Engineer: How does an antibody grip a largely helical patch where greasy side chains sit among both acids and bases? The target is a DNA-binding helix-turn-helix protein, possibly just one domain of it.

The target sequence: MNRFRVRSGALEKIMQERFLSVLELSKISGLSRPSLYSIINEKVSYVRVANCKKLADALEVSVEDIFFIENDDR

The starting antibody Fv: VH: EVQLVESGGGLVQPGRSLRLSCAASGFSISNFVMHWARQVPGKGLEWVSGINPDGSTKEYADSVKGRFAMSRDNAKNSLYLEMNSLRTEDTALYYCAKFADSDSDDEEYNRDVWGQGTTVTVSS VL: DIQMTQSPSSLSASVGDRVTITCRASQSVVILLSWYQQKPGKAPKLLINSASTLQSGVPPWFSGSGSGTDFTLTISSLQPEDFATYYCQQRFYPPYTFGQGTKVEIK

In silico complex, binder last:
Amino acid sequence: MNRFRVRSGALEKIMQERFLSVLELSKISGLSRPSLYSIINEKVSYVRVANCKKLADALEVSVEDIFFIENDDR
Amino acid sequence: EVQLVESGGGLVQPGRSLRLSCAASGFSISNFVMHWARQVPGKGLEWVSGINPDGSTKEYADSVKGRFAMSRDNAKNSLYLEMNSLRTEDTALYYCAKFADSDSDDEEYNRDVWGQGTTVTVSS
Amino acid sequence: DIQMTQSPSSLSASVGDRVTITCRASQSVVILLSWYQQKPGKAPKLLINSASTLQSGVPPWFSGSGSGTDFTLTISSLQPEDFATYYCQQRFYPPYTFGQGTKVEIK
Repeated sequence: MNRFRVRSGALEKIMQERFLSVLELSKISGLSRPSLYSIINEKVSYVRVANCKKLADALEVSVEDIFFIENDDR
Repeated sequence: EVQLVESGGGLVQPGRSLRLSCAASGFSISNFVMHWARQVPGKGLEWVSGINPDGSTKEYADSVKGRFAMSRDNAKNSLYLEMNSLRTEDTALYYCAKFADSDSDDEEYNRDVWGQGTTVTVSS
Repeated sequence: DIQMTQSPSSLSASVGDRVTITCRASQSVVILLSWYQQKPGKAPKLLINSASTLQSGVPPWFSGSGSGTDFTLTISSLQPEDFATYYCQQRFYPPYTFGQGTKVEIK
């Protein structure tokens, strides 16, 4: 089971470099502003794969630029 | 009432420096990304630079990178563009601007504001 | 850098005509595309933000559409005050490049 966590500061850095607001990111990604704030502020431990892809596709970066797969040692 | 006013333009020789200023009134620049753009008379618009609210992130057009330095003084409600190693192709009318789209719900802040521009002529 | 190409570079039209201006980006800018109007001796005026959002105080005969690389500004019924030069600008990735402009002239 793939569990994606946000790389601390990665999304914020991209937004700063491009002068993107949370409103603009919401418009281009299709994620709600509350969902984006939860990701940016790390209020959630994991982000669903579909949402990771939406963000990466909207920003035209790889999922690995923003998120990493946390190892699930069984 | 909401206004941006550029100053500091003039005639300079190639290789010299100028410093442009932009004074804002009727609103505070503190929460906004601010920009410089330019336009050669009779030609199109060119984006020059941008700076985020706290000044920590600055971006430049390739044609000016390494020669121009943008800064802001939020306490004075002002922007600056230091232009070094000026070339004849830097001759233009220079605008400062606030672009629409911010985190503010205030409609006044969600609109563009442009100054009237200040002219820089680089000629020998 | 993202190159913005406008078509046409100029056009002649009569009052009441439907005018269509296109803008193509060299890579996707999603919807982060703005349209400006500029009259001689004046600063640019924002008409459309985020591809299709009409700005407050802009006449309703202006509209914008498109996403990705292809965008259109439409003036559904050209008015005397609409003779101007129009620019697109991408706001997706710095530098925030403008198109070369489209001059709309009276026929």

Analyst: It has to cover nonpolar surface while accommodating the charges. With each chain numbered sequentially, heavy-chain Val33, Asn52 and Glu59 and light-chain Tyr96 surround target Phe19. Other light-chain residues meet target Arg18, Glu24, Ile28, Leu59 and Glu60. All structures and binding outcomes here are computed, not measured.

Engineer: Explain what heavy-chain G50P and D101L with light-chain R91F and P94E do to binding.

Analyst: They greatly impair predicted binding. Originally, heavy-chain Gly50 grazes target Phe19, heavy-chain Asp101 lies near the like charge of target Glu24, and light-chain Pro94 rests on target Arg18. The variant has no reliable placement, so contacts cannot identify a culprit.

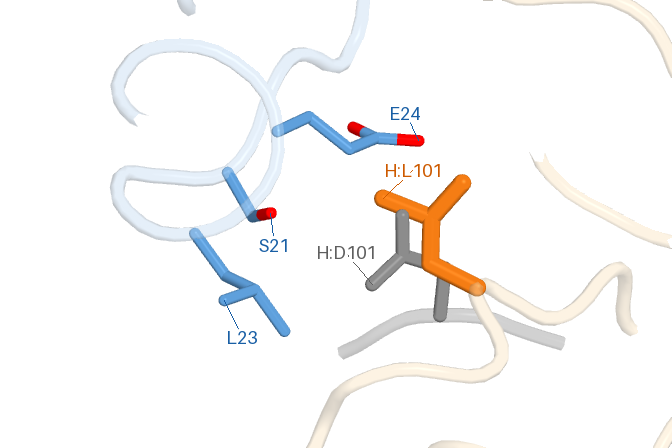
Heavy-chain D101L is overlaid on the earlier pose, with the old side chain gray, the new one orange, and target Ser21, Leu23 and Glu24 blue. Dashes in these pictures mark polar contacts in a single prediction; the text goes by what most predictions agree on, which may be fewer bonds.

Engineer: Would you expect heavy-chain S28T and T57V to loosen the starting design's hold?

Analyst: No, the predicted hold is about the same. Heavy-chain Thr57 skims target Gln16, Glu17 and Phe19, while the similarly shaped valine settles against Gln16. Heavy-chain position 28 has no steady contact either way. Neither substitution is kept.

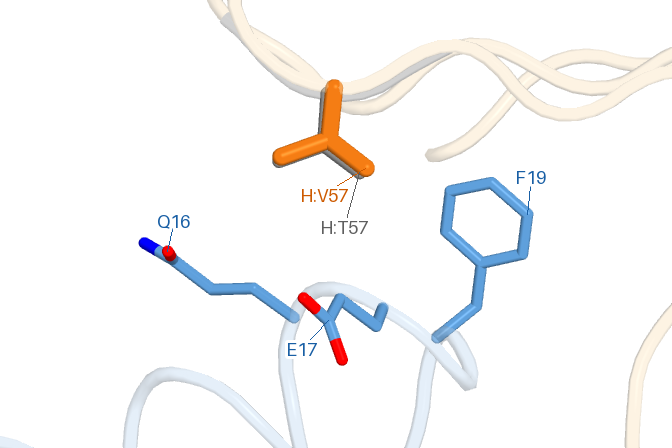
Heavy-chain T57V is shown with target Gln16, Glu17 and Phe19.

Engineer: My colleague thinks heavy-chain D101Y with light-chain F92Y binds more poorly. Is that true?

Analyst: No, it is predicted to bind more strongly, and becomes the best design so far. Light-chain Tyr92 keeps phenylalanine's contact with target Glu60 and trades packing on Leu59 for a hydrogen bond to the Ala58 backbone. Heavy-chain Tyr101 only brushes target Ser21, but removes an acid from beside Glu24. Either change could explain the gain.

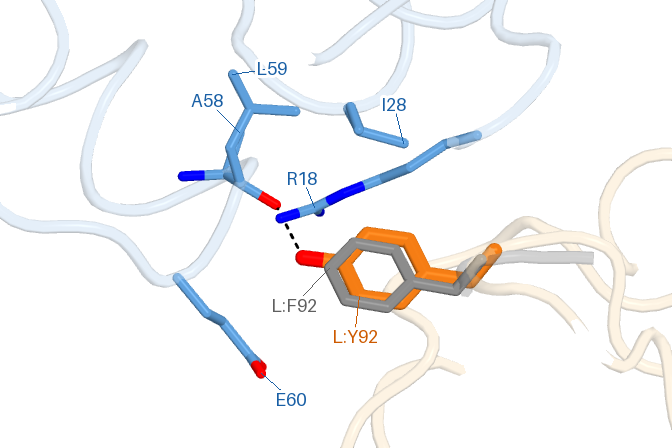
Light-chain F92Y is shown with target Ala58, Leu59 and Glu60.

Engineer: Suppose someone swaps in light-chain S50A and Y92L. Is that an upgrade?

Analyst: No, a large predicted downgrade, with no dependable pose. Light-chain Ser50 has only a glancing contact with target Lys27 to lose. Leucine cannot make light-chain Tyr92's hydrogen bond to target Ala58, which may contribute.

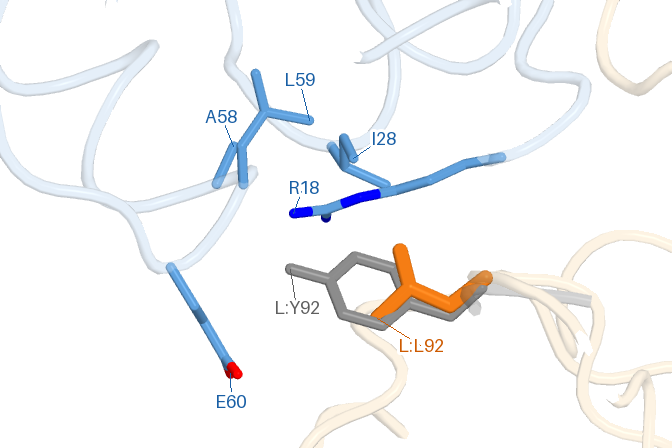
Light-chain Y92L is overlaid on the earlier pose near target Ala58 and Glu60.

Engineer: Would heavy-chain V33Y, I51F, E59V and D103F compromise the hold?

Analyst: Yes, the modelled hold is far weaker. Heavy-chain Asp103 gives up a salt bridge with target Arg33, and its replacement lies against Leu23, Glu24 and Lys27. The other three positions meet target Phe19 much as before, while heavy-chain His35 and Ser102 gain contacts. The added packing may not repay the lost charge pair, though no substitution is isolated.

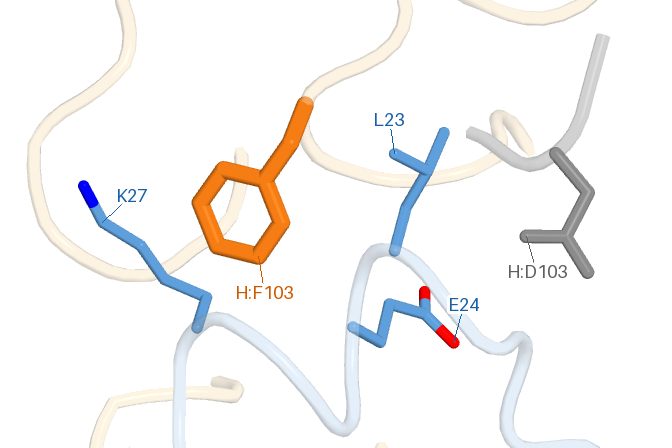
Heavy-chain D103F is shown with target Leu23, Glu24 and Lys27, the old binder overlaid on the new pose.

Engineer: What do heavy-chain G50N and light-chain Y92N do to binding?

Analyst: They sharply impair computed binding, and the complex becomes uncertain. Asparagine might crowd target Phe19 where the glycine leaves room. On the light chain, it removes the ring that lies against target Glu60 and is probably too short to reach the Ala58 backbone.

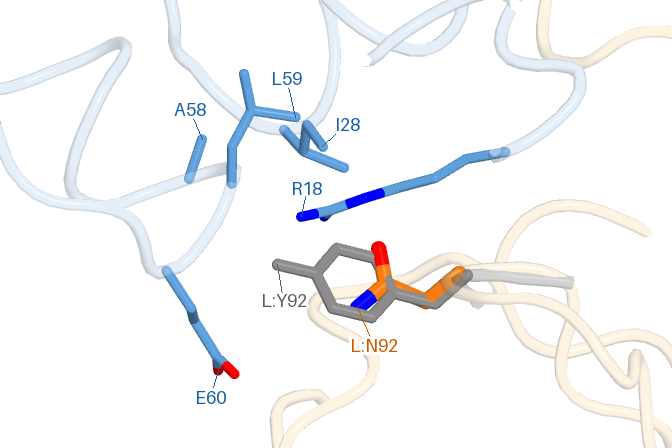
Light-chain Y92N is overlaid on the earlier pose near target Ala58 and Glu60.

Engineer: Would you expect heavy-chain Y101V with light-chain S28L, Y92F and Y96G to loosen the hold?

Analyst: Yes, it is predicted to loosen. Light-chain positions 92 and 96 lose their hydrogen bonds to the backbones of target Ala58 and Arg18, and glycine no longer covers target Phe19. Light-chain Leu28 and Pro94 gain packing on target Glu60 and Phe19 respectively, apparently too little to compensate. Heavy-chain Val101 makes only faint contacts.

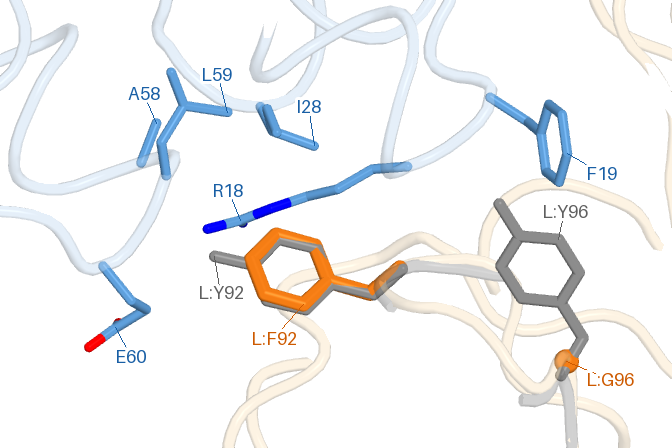
Light-chain Y92F and Y96G are shown with target Arg18, Phe19, Ala58 and Glu60.

Engineer: Is my colleague right that heavy-chain V33L with light-chain L32M binds more poorly?

Analyst: Yes, far more poorly in the prediction. Heavy-chain Val33 sits against target Phe19, and light-chain Leu32 against target Glu24 and Ile28. Both replacements remain hydrophobic, so shape may matter, but there is no trustworthy pose to confirm it.

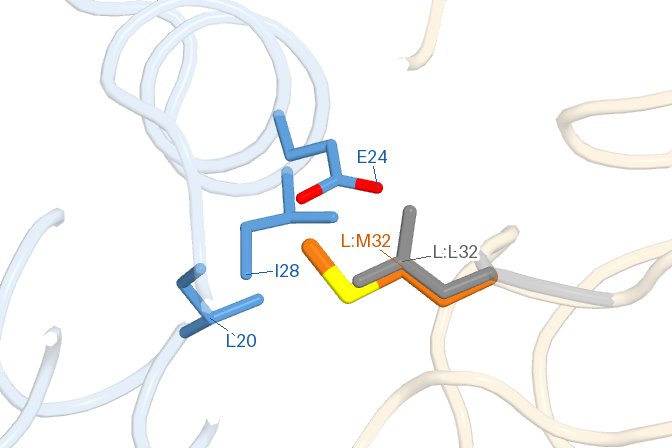
Light-chain L32M is overlaid on the earlier pose near target Leu20, Glu24 and Ile28.

Engineer: Suppose light-chain V30W and Y92N go in. Would that be an upgrade?

Analyst: No, a steep predicted downgrade, without a settled pose. Tryptophan may be too bulky where light-chain Val30 meets target Ile28. However, the asparagine also appears in an earlier poor variant and could account for the loss alone.

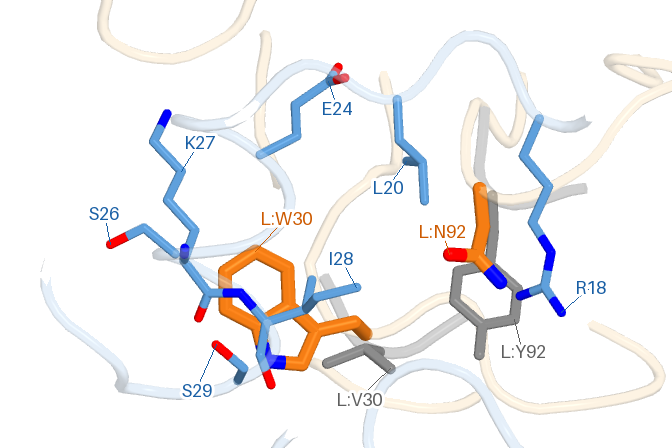
Light-chain V30W and Y92N are overlaid on the earlier pose near target Arg18, Lys27 and Ile28.

Engineer: Are heavy-chain I51L and D103A likely to compromise the hold?

Analyst: Yes, the predicted hold suffers badly, and no convincing complex emerges. Heavy-chain Ile51 merely grazes target Phe19, whereas alanine cannot replace heavy-chain Asp103's salt bridge with target Arg33. That makes the missing acid a plausible cause.

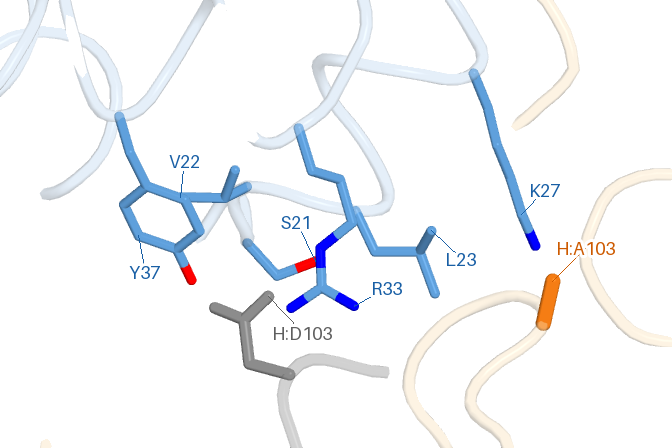
Heavy-chain D103A is overlaid on the earlier pose near target Ser21, Leu23 and Arg33.

Engineer: Explain the effect of heavy-chain I51V and T57V with light-chain V30I and Y96W.

Analyst: They enhance predicted binding, and all four carry forward. Light-chain Ile30, one carbon larger than valine, keeps target Ile28 and also reaches Ala58. Light-chain Trp96 still covers target Phe19 but forfeits the hydrogen bond to Arg18. Heavy-chain position 57 shifts from target Phe19 to Gln16, while heavy-chain position 51 stays marginal. Since T57V makes little difference in its earlier trial, the light-chain packing is a likelier explanation, though unproven.

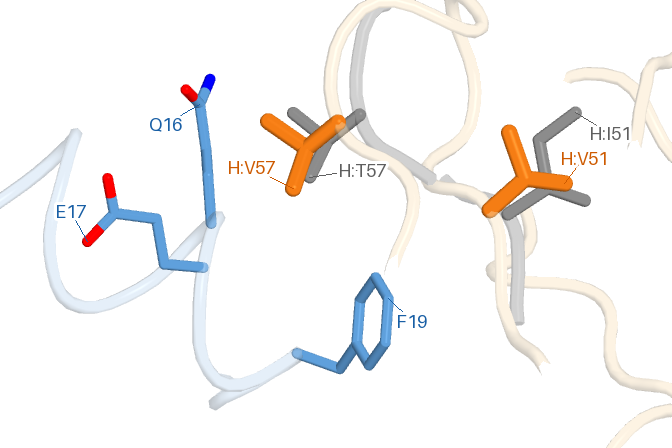
Heavy-chain T57V and I51V are shown with target Gln16, Glu17 and Phe19.

Engineer: Would you expect heavy-chain G50E and D103S to loosen that design's hold?

Analyst: Yes, the computed hold loosens greatly, leaving no reliable pose. In the best design so far, heavy-chain Asp103 rests on target Ser21 and hydrogen-bonds to the backbones of Val22 and Leu23. Shorter, neutral serine may do this poorly, and glutamate may bring unwelcome bulk and charge near target Phe19.

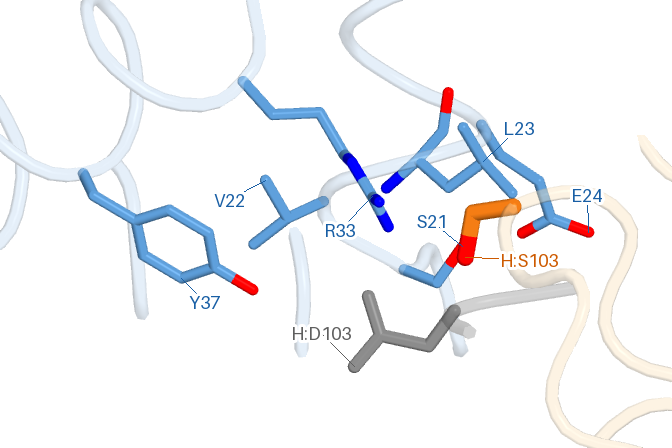
Heavy-chain D103S is overlaid on the earlier pose near target Ser21, Val22 and Leu23.

Engineer: My colleague expects heavy-chain Y101D and S104Y to weaken binding. Do you agree?

Analyst: No, predicted binding is stronger, and both are kept. Heavy-chain Tyr101 simply leans on target Ser21. The restored aspartate makes a backbone hydrogen bond with that serine, contacts target Leu23 and Glu24, and forms a salt bridge with target Lys27, perhaps offsetting repulsion from Glu24. Heavy-chain position 104 goes from brushing target Arg33 to no steady contact, so contacts reveal no role for its tyrosine.

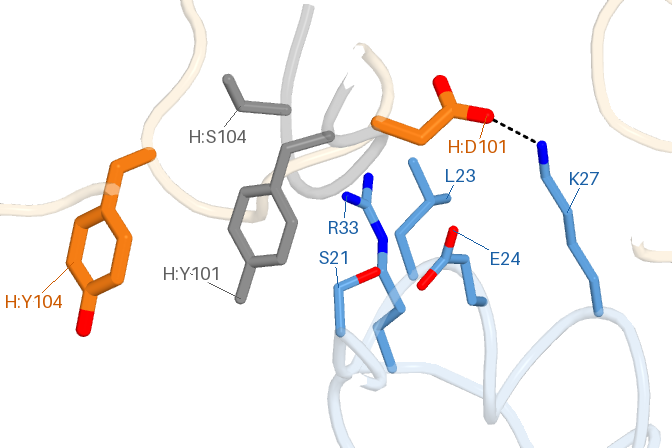
Heavy-chain Y101D and S104Y are shown with target Ser21, Glu24, Lys27 and Arg33.

Engineer: Suppose someone makes heavy-chain V51I and N110L with light-chain Y92F and W96Y. An upgrade?

Analyst: No, a major predicted downgrade, with the placement unresolved. Phenylalanine lacks the hydroxyl for bonding to target Ala58, and tyrosine offers target Phe19 a smaller ring. Yet three substitutions restore starting residues, and heavy-chain Asn110 has no steady target contact, so the contacts do not explain so large a drop.

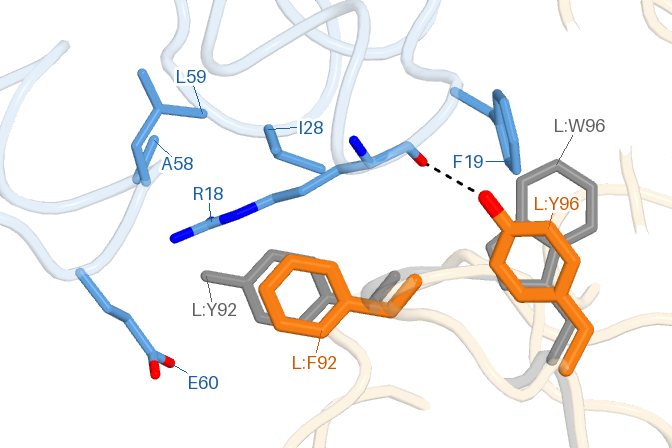
Light-chain Y92F and W96Y are shown with target Arg18, Phe19, Ala58 and Glu60.

Engineer: Would heavy-chain N52H with light-chain I30A, Y93P and W96Y compromise the hold?

Analyst: Yes, severely, according to the prediction. Heavy-chain His52 and light-chain Tyr96 gain hydrogen bonds to the backbones of target Gln16 and Arg18. But light-chain positions 30, 92, 93 and 96 lose packing on target Ala58, Glu60, Arg18 and Phe19 respectively. The lost packing seems to outweigh the new bonds.

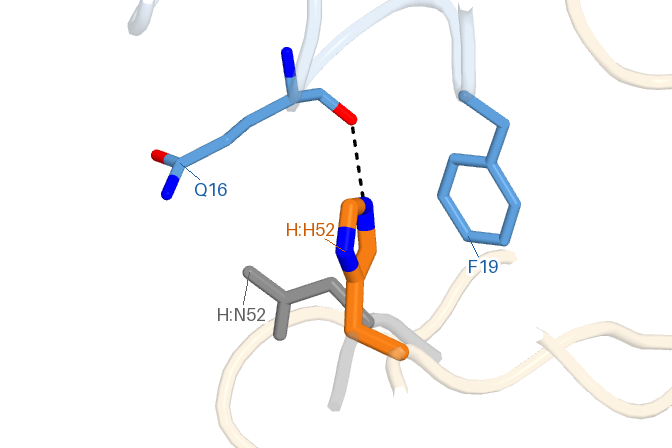
Heavy-chain N52H is shown with target Gln16 and Phe19.

Engineer: What do heavy-chain V51I and light-chain I31L do to binding?

Analyst: They impair modelled binding. Heavy-chain position 51 skims target Phe19 either way, while light-chain position 31 moves from brushing target Lys27 and Ile28 to resting on Lys27. These contacts offer no clear reason for the loss.

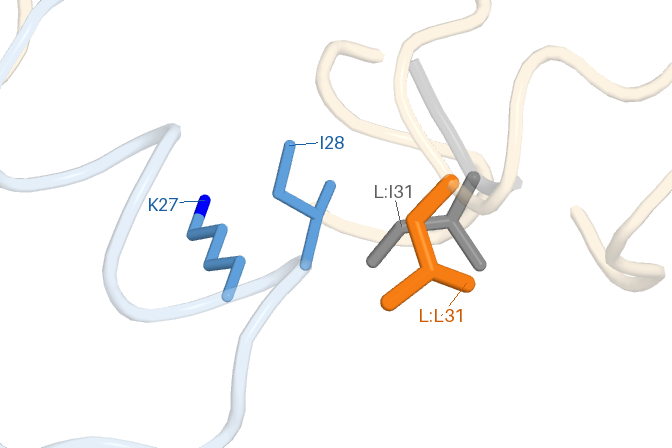
Light-chain I31L is shown with target Lys27 and Ile28.

Engineer: Would you expect heavy-chain Y109H and light-chain Y93F to loosen the hold?

Analyst: Yes, the predicted hold loosens. Either ring at light-chain position 93 lies against target Arg18, and neither residue at heavy-chain position 109 steadily touches the target, so the cause is unclear.

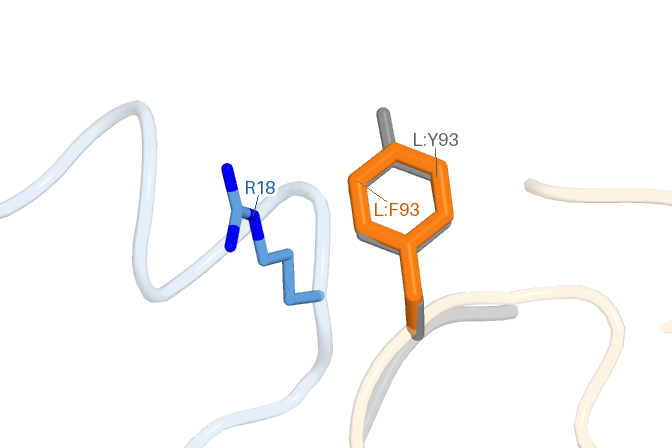
Light-chain Y93F is shown with target Arg18.

Engineer: Which design is best overall?

Analyst: The one carrying heavy-chain I51V, T57V and S104Y and light-chain V30I, F92Y and Y96W, with heavy-chain Asp101 restored. It is predicted to bind far better than the start, with a confidently modelled interface.

Its sequence: VH: EVQLVESGGGLVQPGRSLRLSCAASGFSISNFVMHWARQVPGKGLEWVSGVNPDGSVKEYADSVKGRFAMSRDNAKNSLYLEMNSLRTEDTALYYCAKFADSDYDDEEYNRDVWGQGTTVTVSS VL: DIQMTQSPSSLSASVGDRVTITCRASQSVIILLSWYQQKPGKAPKLLINSASTLQSGVPPWFSGSGSGTDFTLTISSLQPEDFATYYCQQRYYPPWTFGQGTKVEIK

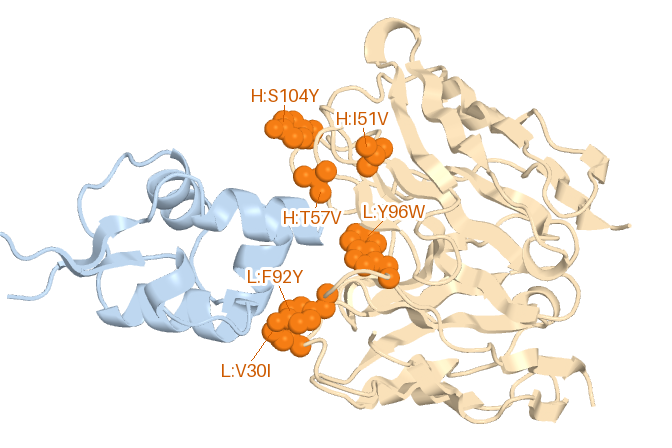
The final complex shows the target in pale blue, the binder in pale orange, and side chains that differ from the start as orange spheres.

Engineer: What does this target want from a binder?

Analyst: The predictions favor enclosing target Phe19 with heavy-chain Val33, Asn52 and Glu59 and the rings of light-chain Pro94 and Trp96. Over target Ile28, they favor medium-sized aliphatic side chains, light-chain Ile30 and Leu32. Light-chain Tyr92 supplies both a ring and a hydrogen bond to target Ala58, while light-chain Tyr93 covers target Arg18. The favored polar anchors are heavy-chain Asp101, paired with target Lys27, and heavy-chain Asp103, bonded to the target backbone at Val22 and Leu23.

They disfavor variants that enlarge heavy-chain Gly50 or Val33, replace heavy-chain Asp103, or strip the aromatic rings from light-chain positions 92, 93 and 96. Because every trial combines substitutions, each of these single-position preferences remains an inference.